# Nanobody variants against a Bacteroidales TROVE domain-containing protein

The target was a TROVE domain-containing protein from Bacteroidales: MKNFGSTVSFTRERNADIMRVFRQKLAESQSIRMDDICRQVADSPSSRFWVSAERAAVVISAMEAGRALPCLTKMKQEMFNEIFKRYKQLRLIHPEESLLNLVAVIVNQPAPKFYFTPRTVREFVRRIRKGWYDRAQHSKPNLQNPADSPKNPYGPQ

The starting nanobody, numbered sequentially like the target, was: QVQLVESGGGSVQAGGSLRLSCAASGYTPPIVLYGWFRQAPGKEREGVAALSFFSNSTYYADSVKGRFTVSLDNAKNTVYLQMNSLKPEDTALYYCAAGSRHSRDLLRPESYDYWGQGTQVTVSA

Here is the predicted structure of the unmutated complex.
């Protein structure tokens, strides 16, 4: 399975998904407290599972084999439990399909939540607002932002 | 359990456009196919457009190719059918469908496990 542009695309899409929900919760909420908004974001459905198909396949393979997993945070355990539940359902229907392909379908579909802590959501929002991720894209030349130019907070387009 | 609710149907003059929506809820079992079907009075239900998660591709009946576009908004869990350059022949009850099984023919109704109630599209000359 090839997703090679997807590392940059993955981060951009994740950040967009987080900000979509963040802006929605700001618009709906009577509270302007950042911690309240970020908790609401963390508890919200996300557009997909924010894990690569390859990473998820490794974890799901270990779970299917009954092998010990690396130390996982509570949120990551919850995420992989949901992916594994969906994997078992698809495996019954597609007994000969590769594990990677089944997991790839699952992680690219809507998830019941982001599986980030509210603190992690807050840090993503902070970095996104400061243009941190835009700077990672600025190594490519363009007329408005040459490779040797100082980076603006949102980066070139 | 998967539930599908269509909306966006209506009446339009030939050459016009409509956008159908299919709000999906639930994802147990996981969906691997979405399809749009239509049925005109006295005719059999026919496949119009489909989207497969296995092939990551879209598929269209020849009669609508170039005029209709199926798309998915994961954030809203909603499948769309954008219908442009509508013709009186497009008049039909339009259904959204979803499936969890592999299929080689995505425009066949038998490939789909879940169905919406349908939304009427009427195209006047």

All structures and outcomes here were predicted by computation, and no binding was measured.

## CDR2 and CDR3 around target H94

The first candidate changed F to H at position 54 and R to W at position 101. Binder F54, in CDR2, had rested against target H94, E97, L102 and V105, and R101, in CDR3, against target I93. The predicted effect was strongly negative. The nanobody could no longer be placed reliably. A polar histidine may have suited the partly hydrophobic patch poorly, but either mutation could have been responsible.

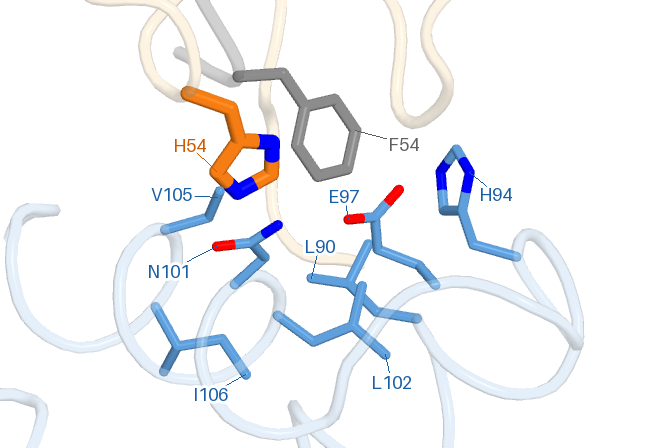
F to H at position 54, overlaid on the earlier pose near target H94, L102 and V105, with the old side chain gray, the new one orange and target residues blue. Dashes in these pictures mark polar contacts in a single prediction; the discussion ignores those that don't recur across predictions.

Next came F to W at position 54 with H to F at position 102, where the histidine had only grazed target H94. Here too the predicted effect was very negative, and no dependable complex emerged. Both side chains grew, so crowding near H94 was one possible cause.

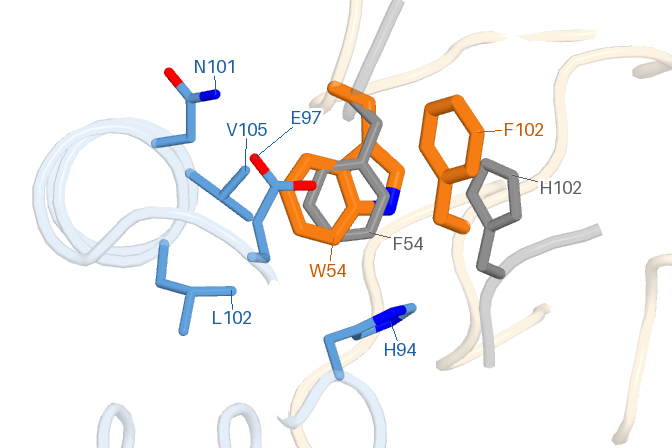
F to W at position 54 and H to F at position 102, with target H94, E97, L102 and V105.

## CDR1 beside target Q109

Another candidate combined Y to A at position 27 with I to L at position 31. Binder Y27 had brushed target R86 and P110, while the backbone of I31 hydrogen-bonded to target Q109. The pair had a negative predicted effect. L31 kept the bond, and A27 made no lasting contact. Losing the ring or altering the branching at 31 may have disturbed the loop's shape.

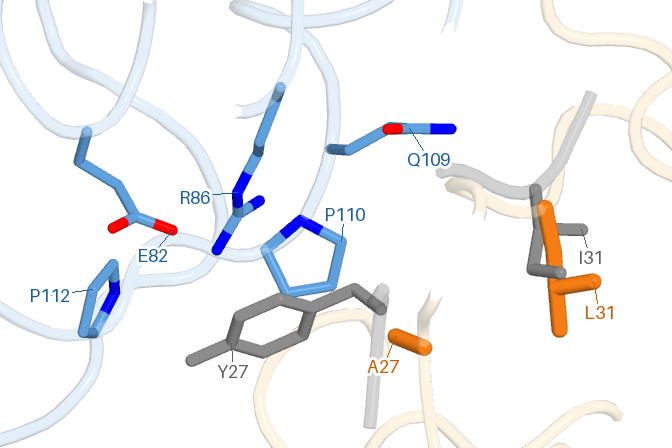
Y to A at position 27 and I to L at position 31, with target R86, Q109 and P110.

## The target segment from I93 to E97

S to R at position 55 was tried with S to P at position 100. Binder S55 had no stable partner, and S100 made a backbone hydrogen bond to target H94. The predicted effect was positive, making this the best design so far. P100 retained the bond and added packing against target I93, while R55 remained unengaged. The added nonpolar contact was a plausible reason, although the mutations were not separated.

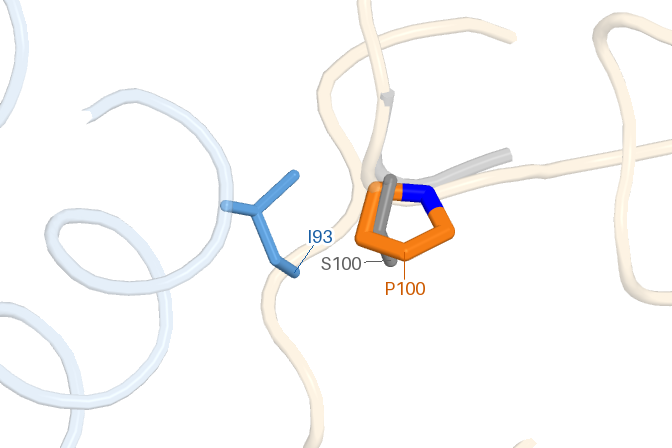
S to P at position 100, beside target I93.

On that background, I to A at position 31 accompanied F to L at position 54. I31 had bonded to target Q109, and F54 had covered target H94, E97, L102 and V105. The prediction showed a negative effect. A31 preserved the backbone bond, but L54 packed only against E97. Binder R55 gained a salt bridge to E97, while P30 lost its packing against target Q89 and N74 its bond to target S47. The losses apparently outweighed the new charge pair.

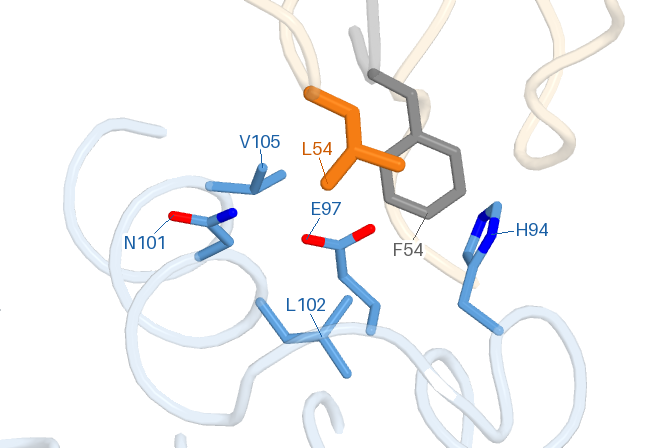
F to L at position 54, among target H94, E97, L102 and V105.

## Target R86 and Q89

A single mutation followed, P to Y at position 29, where the proline barely reached target Q89. Its predicted effect was positive, and it was carried forward with R55 and P100. Y29 lay against target R86 and Q89 and hydrogen-bonded to Q89. Tyrosine probably suited these long polar side chains because it offers both a flat packing surface and a hydroxyl. Binder H102 also gained a backbone bond to target H94, though P30 stopped packing against target R86, and V32 against target L90.

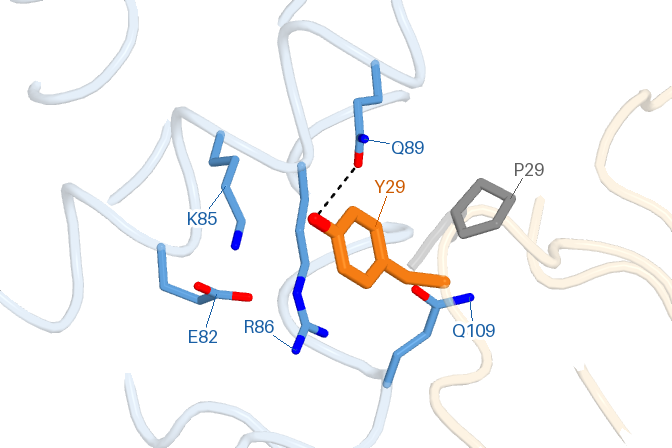
P to Y at position 29, with target R86, Q89 and Q109.

## Target V105 and Q109

The next candidate carried I to S at position 31 and F to T at position 53. I31 had supplied the backbone bond to target Q109, and F53 had leaned on target V105 and Q109. A large negative effect was predicted, with no trustworthy placement. Two small polar side chains may have left too little hydrophobic bulk to support this region.

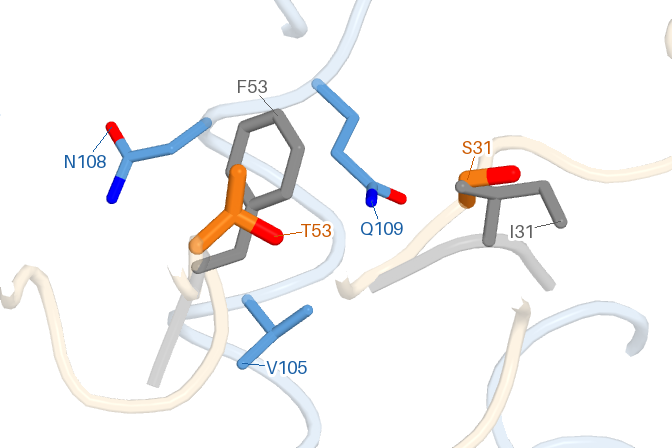
I to S at position 31 and F to T at position 53, overlaid on the earlier pose near target V105, N108 and Q109.

## CDR3 at target I93 and H94

I to T at position 31 was paired with R to Y at position 101, replacing residues that contacted target Q109 and I93, respectively. The predicted effect was sharply negative. The binding arrangement became uncertain, leaving no contacts from which to tell the two mutations' effects apart.

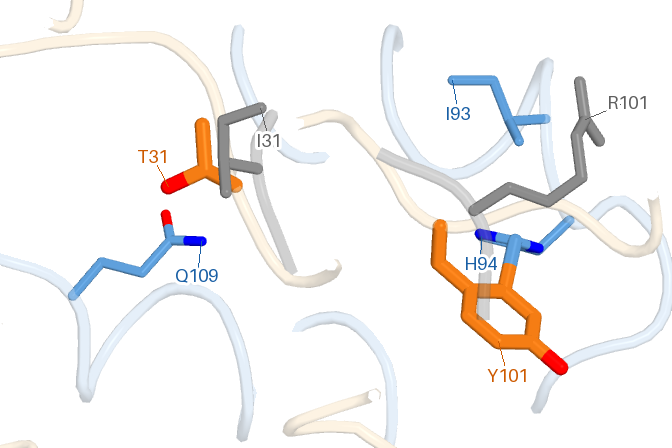
I to T at position 31 and R to Y at position 101, with target I93, H94 and Q109.

Within CDR3, P to L at position 100 came with H to T at position 102. In the best design so far, P100 only skimmed target I93 and H94, and the H102 backbone bonded to H94. Together they had a negative predicted effect. L100 now made a backbone bond to H94, while T102 hardly reached it. With one bond exchanged for another, the contacts did not clearly explain the decline.

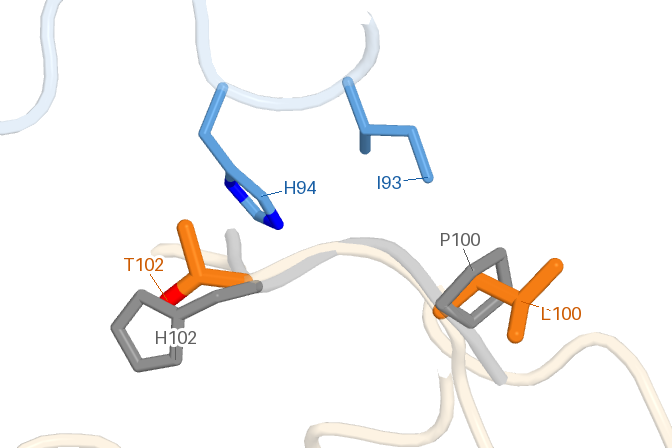
P to L at position 100 and H to T at position 102, beside target I93 and H94.

## CDR1 and CDR2 across the target helices

One candidate changed Y to T at position 29 and F to G at position 53. Y29 had engaged target R86 and Q89, and F53 target V105 and Q109. The predicted effect was heavily negative. T29 only grazed target Q89, L90 and I93, as G53 did V105. Binder P30 regained target R86, but N74 lost its bond to target S47 and its packing against P110, and H102 lost its bond to target H94. Removing both rings probably cost too much contact surface.

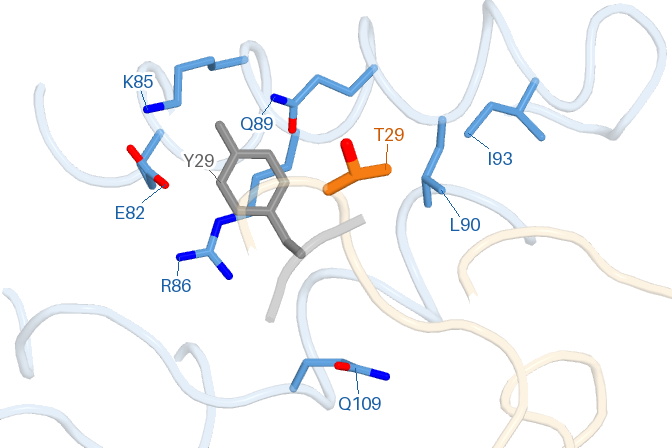
Y to T at position 29, with target R86, Q89, L90 and I93.

F to L at position 54 was then made alone, removing the ring that covered target H94, E97, L102 and V105. By itself it had a strongly negative predicted effect. L54 still packed against H94 and E97 but no longer against the hydrophobic pair, suggesting that leucine could not span the patch in this setting. Binder N74 lost its hold on target S47 and P110, although Y27 settled against P110.

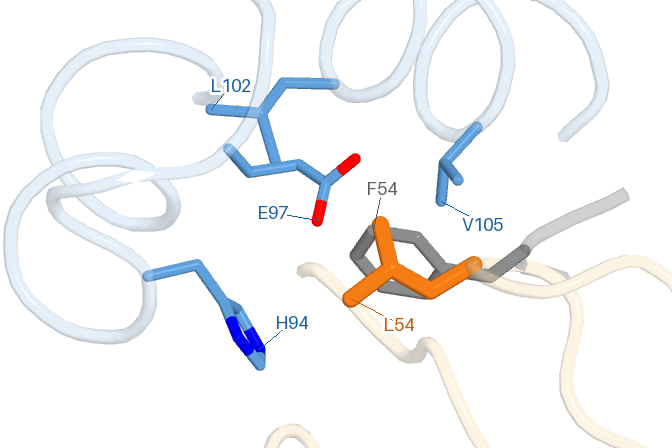
F to L at position 54, with target H94, E97, L102 and V105.

V to Y at position 32 replaced a side chain in light contact with target L90, H94, V105 and Q109. The predicted effect was negative by a wide margin, and no reliable pose remained. Valine sat close to both helices, so there was probably no room for tyrosine.

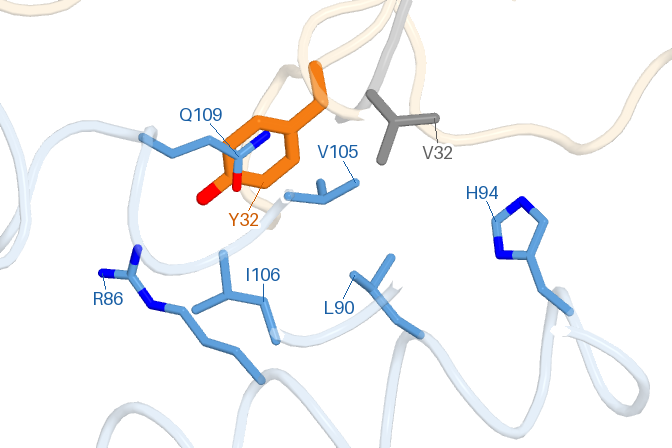
V to Y at position 32, overlaid on the earlier pose among target L90, H94, V105 and Q109.

F to L at position 54 was next combined with H to R at position 102. F54 had spanned the target patch from H94 to V105, and H102 had bonded to H94 through its backbone. Again the predicted effect was very negative. The nanobody's position was unresolved, and arginine evidently did not compensate for the leucine.

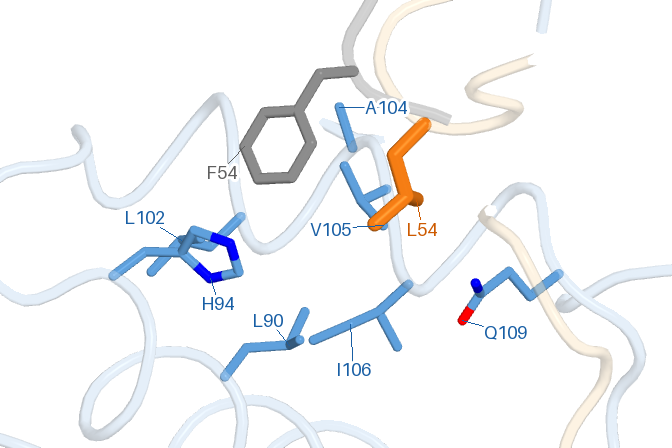
F to L at position 54, overlaid on the earlier pose near target H94, L102 and V105.

P to N at position 30 was also combined with F to L at position 54. P30 had rested on target L90, and F54 on target H94, E97, L102 and V105. The predicted effect was positive, and this became the best design so far. N30 packed against target I93, and L54 against E97. Binder Y29 gained packing and a backbone bond with target Q109, as I31 and F53 gave up those roles. Framework A75 met target S47, to which N74 lost its bond. Since L54 alone had been unfavorable on the same background, N30 made the difference, perhaps because removing proline let CDR1 settle differently.

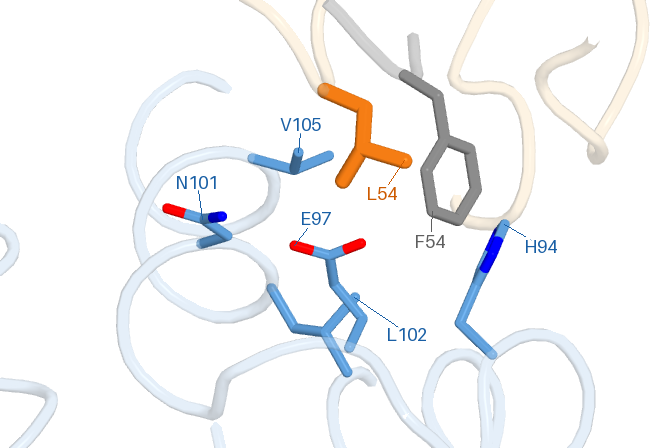
F to L at position 54, beside target H94, E97, N101, L102 and V105.

## Packing against target I93 and V105

F to M at position 53 was introduced with P to M at position 100. F53 had contacted target V105, while P100 packed against target I93 and made a backbone bond to H94. A positive effect was predicted, and both mutations were kept. M100 preserved both interactions, M53 only brushed V105, and binder N74 shifted its packing from target S47 to N108. Flexible methionines may have eased the fit, but the contacts offered no clear explanation.

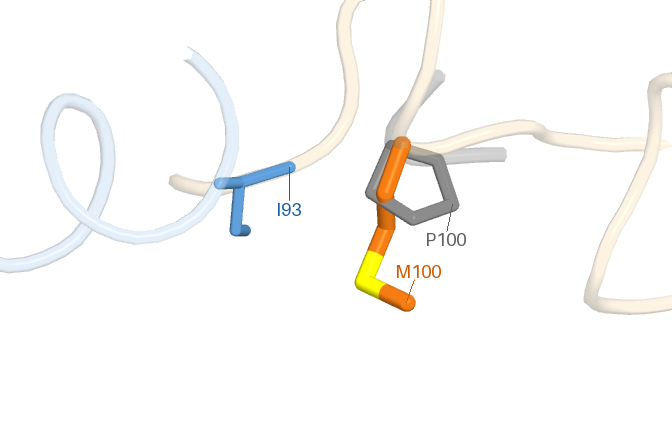
P to M at position 100, beside target I93.

## The interface as a whole

That candidate was the best overall, with a confidently modelled interface and a large positive predicted effect relative to the start. It carried Y29, N30, M53, L54, R55 and M100.

Its sequence was: QVQLVESGGGSVQAGGSLRLSCAASGYTYNIVLYGWFRQAPGKEREGVAALSMLRNSTYYADSVKGRFTVSLDNAKNTVYLQMNSLKPEDTALYYCAAGMRHSRDLLRPESYDYWGQGTQVTVSA

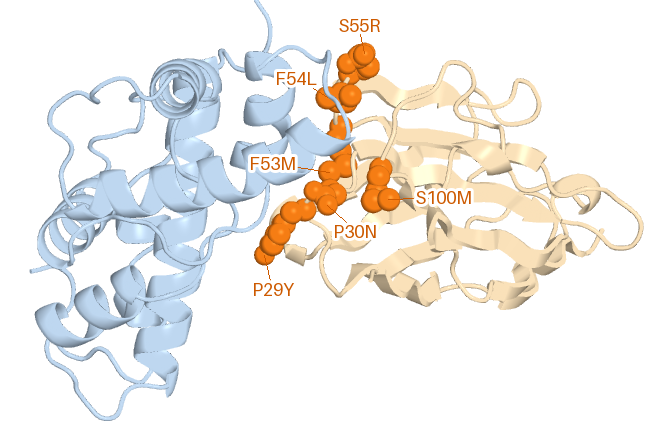
The final complex, with the target pale blue, the binder pale orange and side chains that differ from the start as orange spheres.

In CDR1, the predictions favored tyrosine at position 29, packing against target R86 and Q109 and bonding to Q109 through its backbone. They favored covering target I93 with binder N30, M100 and R101, supported by hydrogen bonds from the M100 backbone to target H94 and from R101 to the I93 backbone.

In CDR2, position 54 called for a hydrophobic side chain matched to CDR1: phenylalanine alongside P30, or leucine alongside N30. In the final model, L54 met target E97, N101 and V105, and the positively charged R55 paired with E97. The framework also took part, with N74 bonding to the backbone of target N108 and A75 lying against target S47.

The predictions argued most directly against a bulky ring at binder position 32 and against L54 with P30 retained. Histidine or tryptophan at 54, threonine or glycine at 53, aromatics at 101, and replacements of I31 or H102 also appeared only in unfavorable candidates, but always with a second mutation, so their individual costs remained uncertain.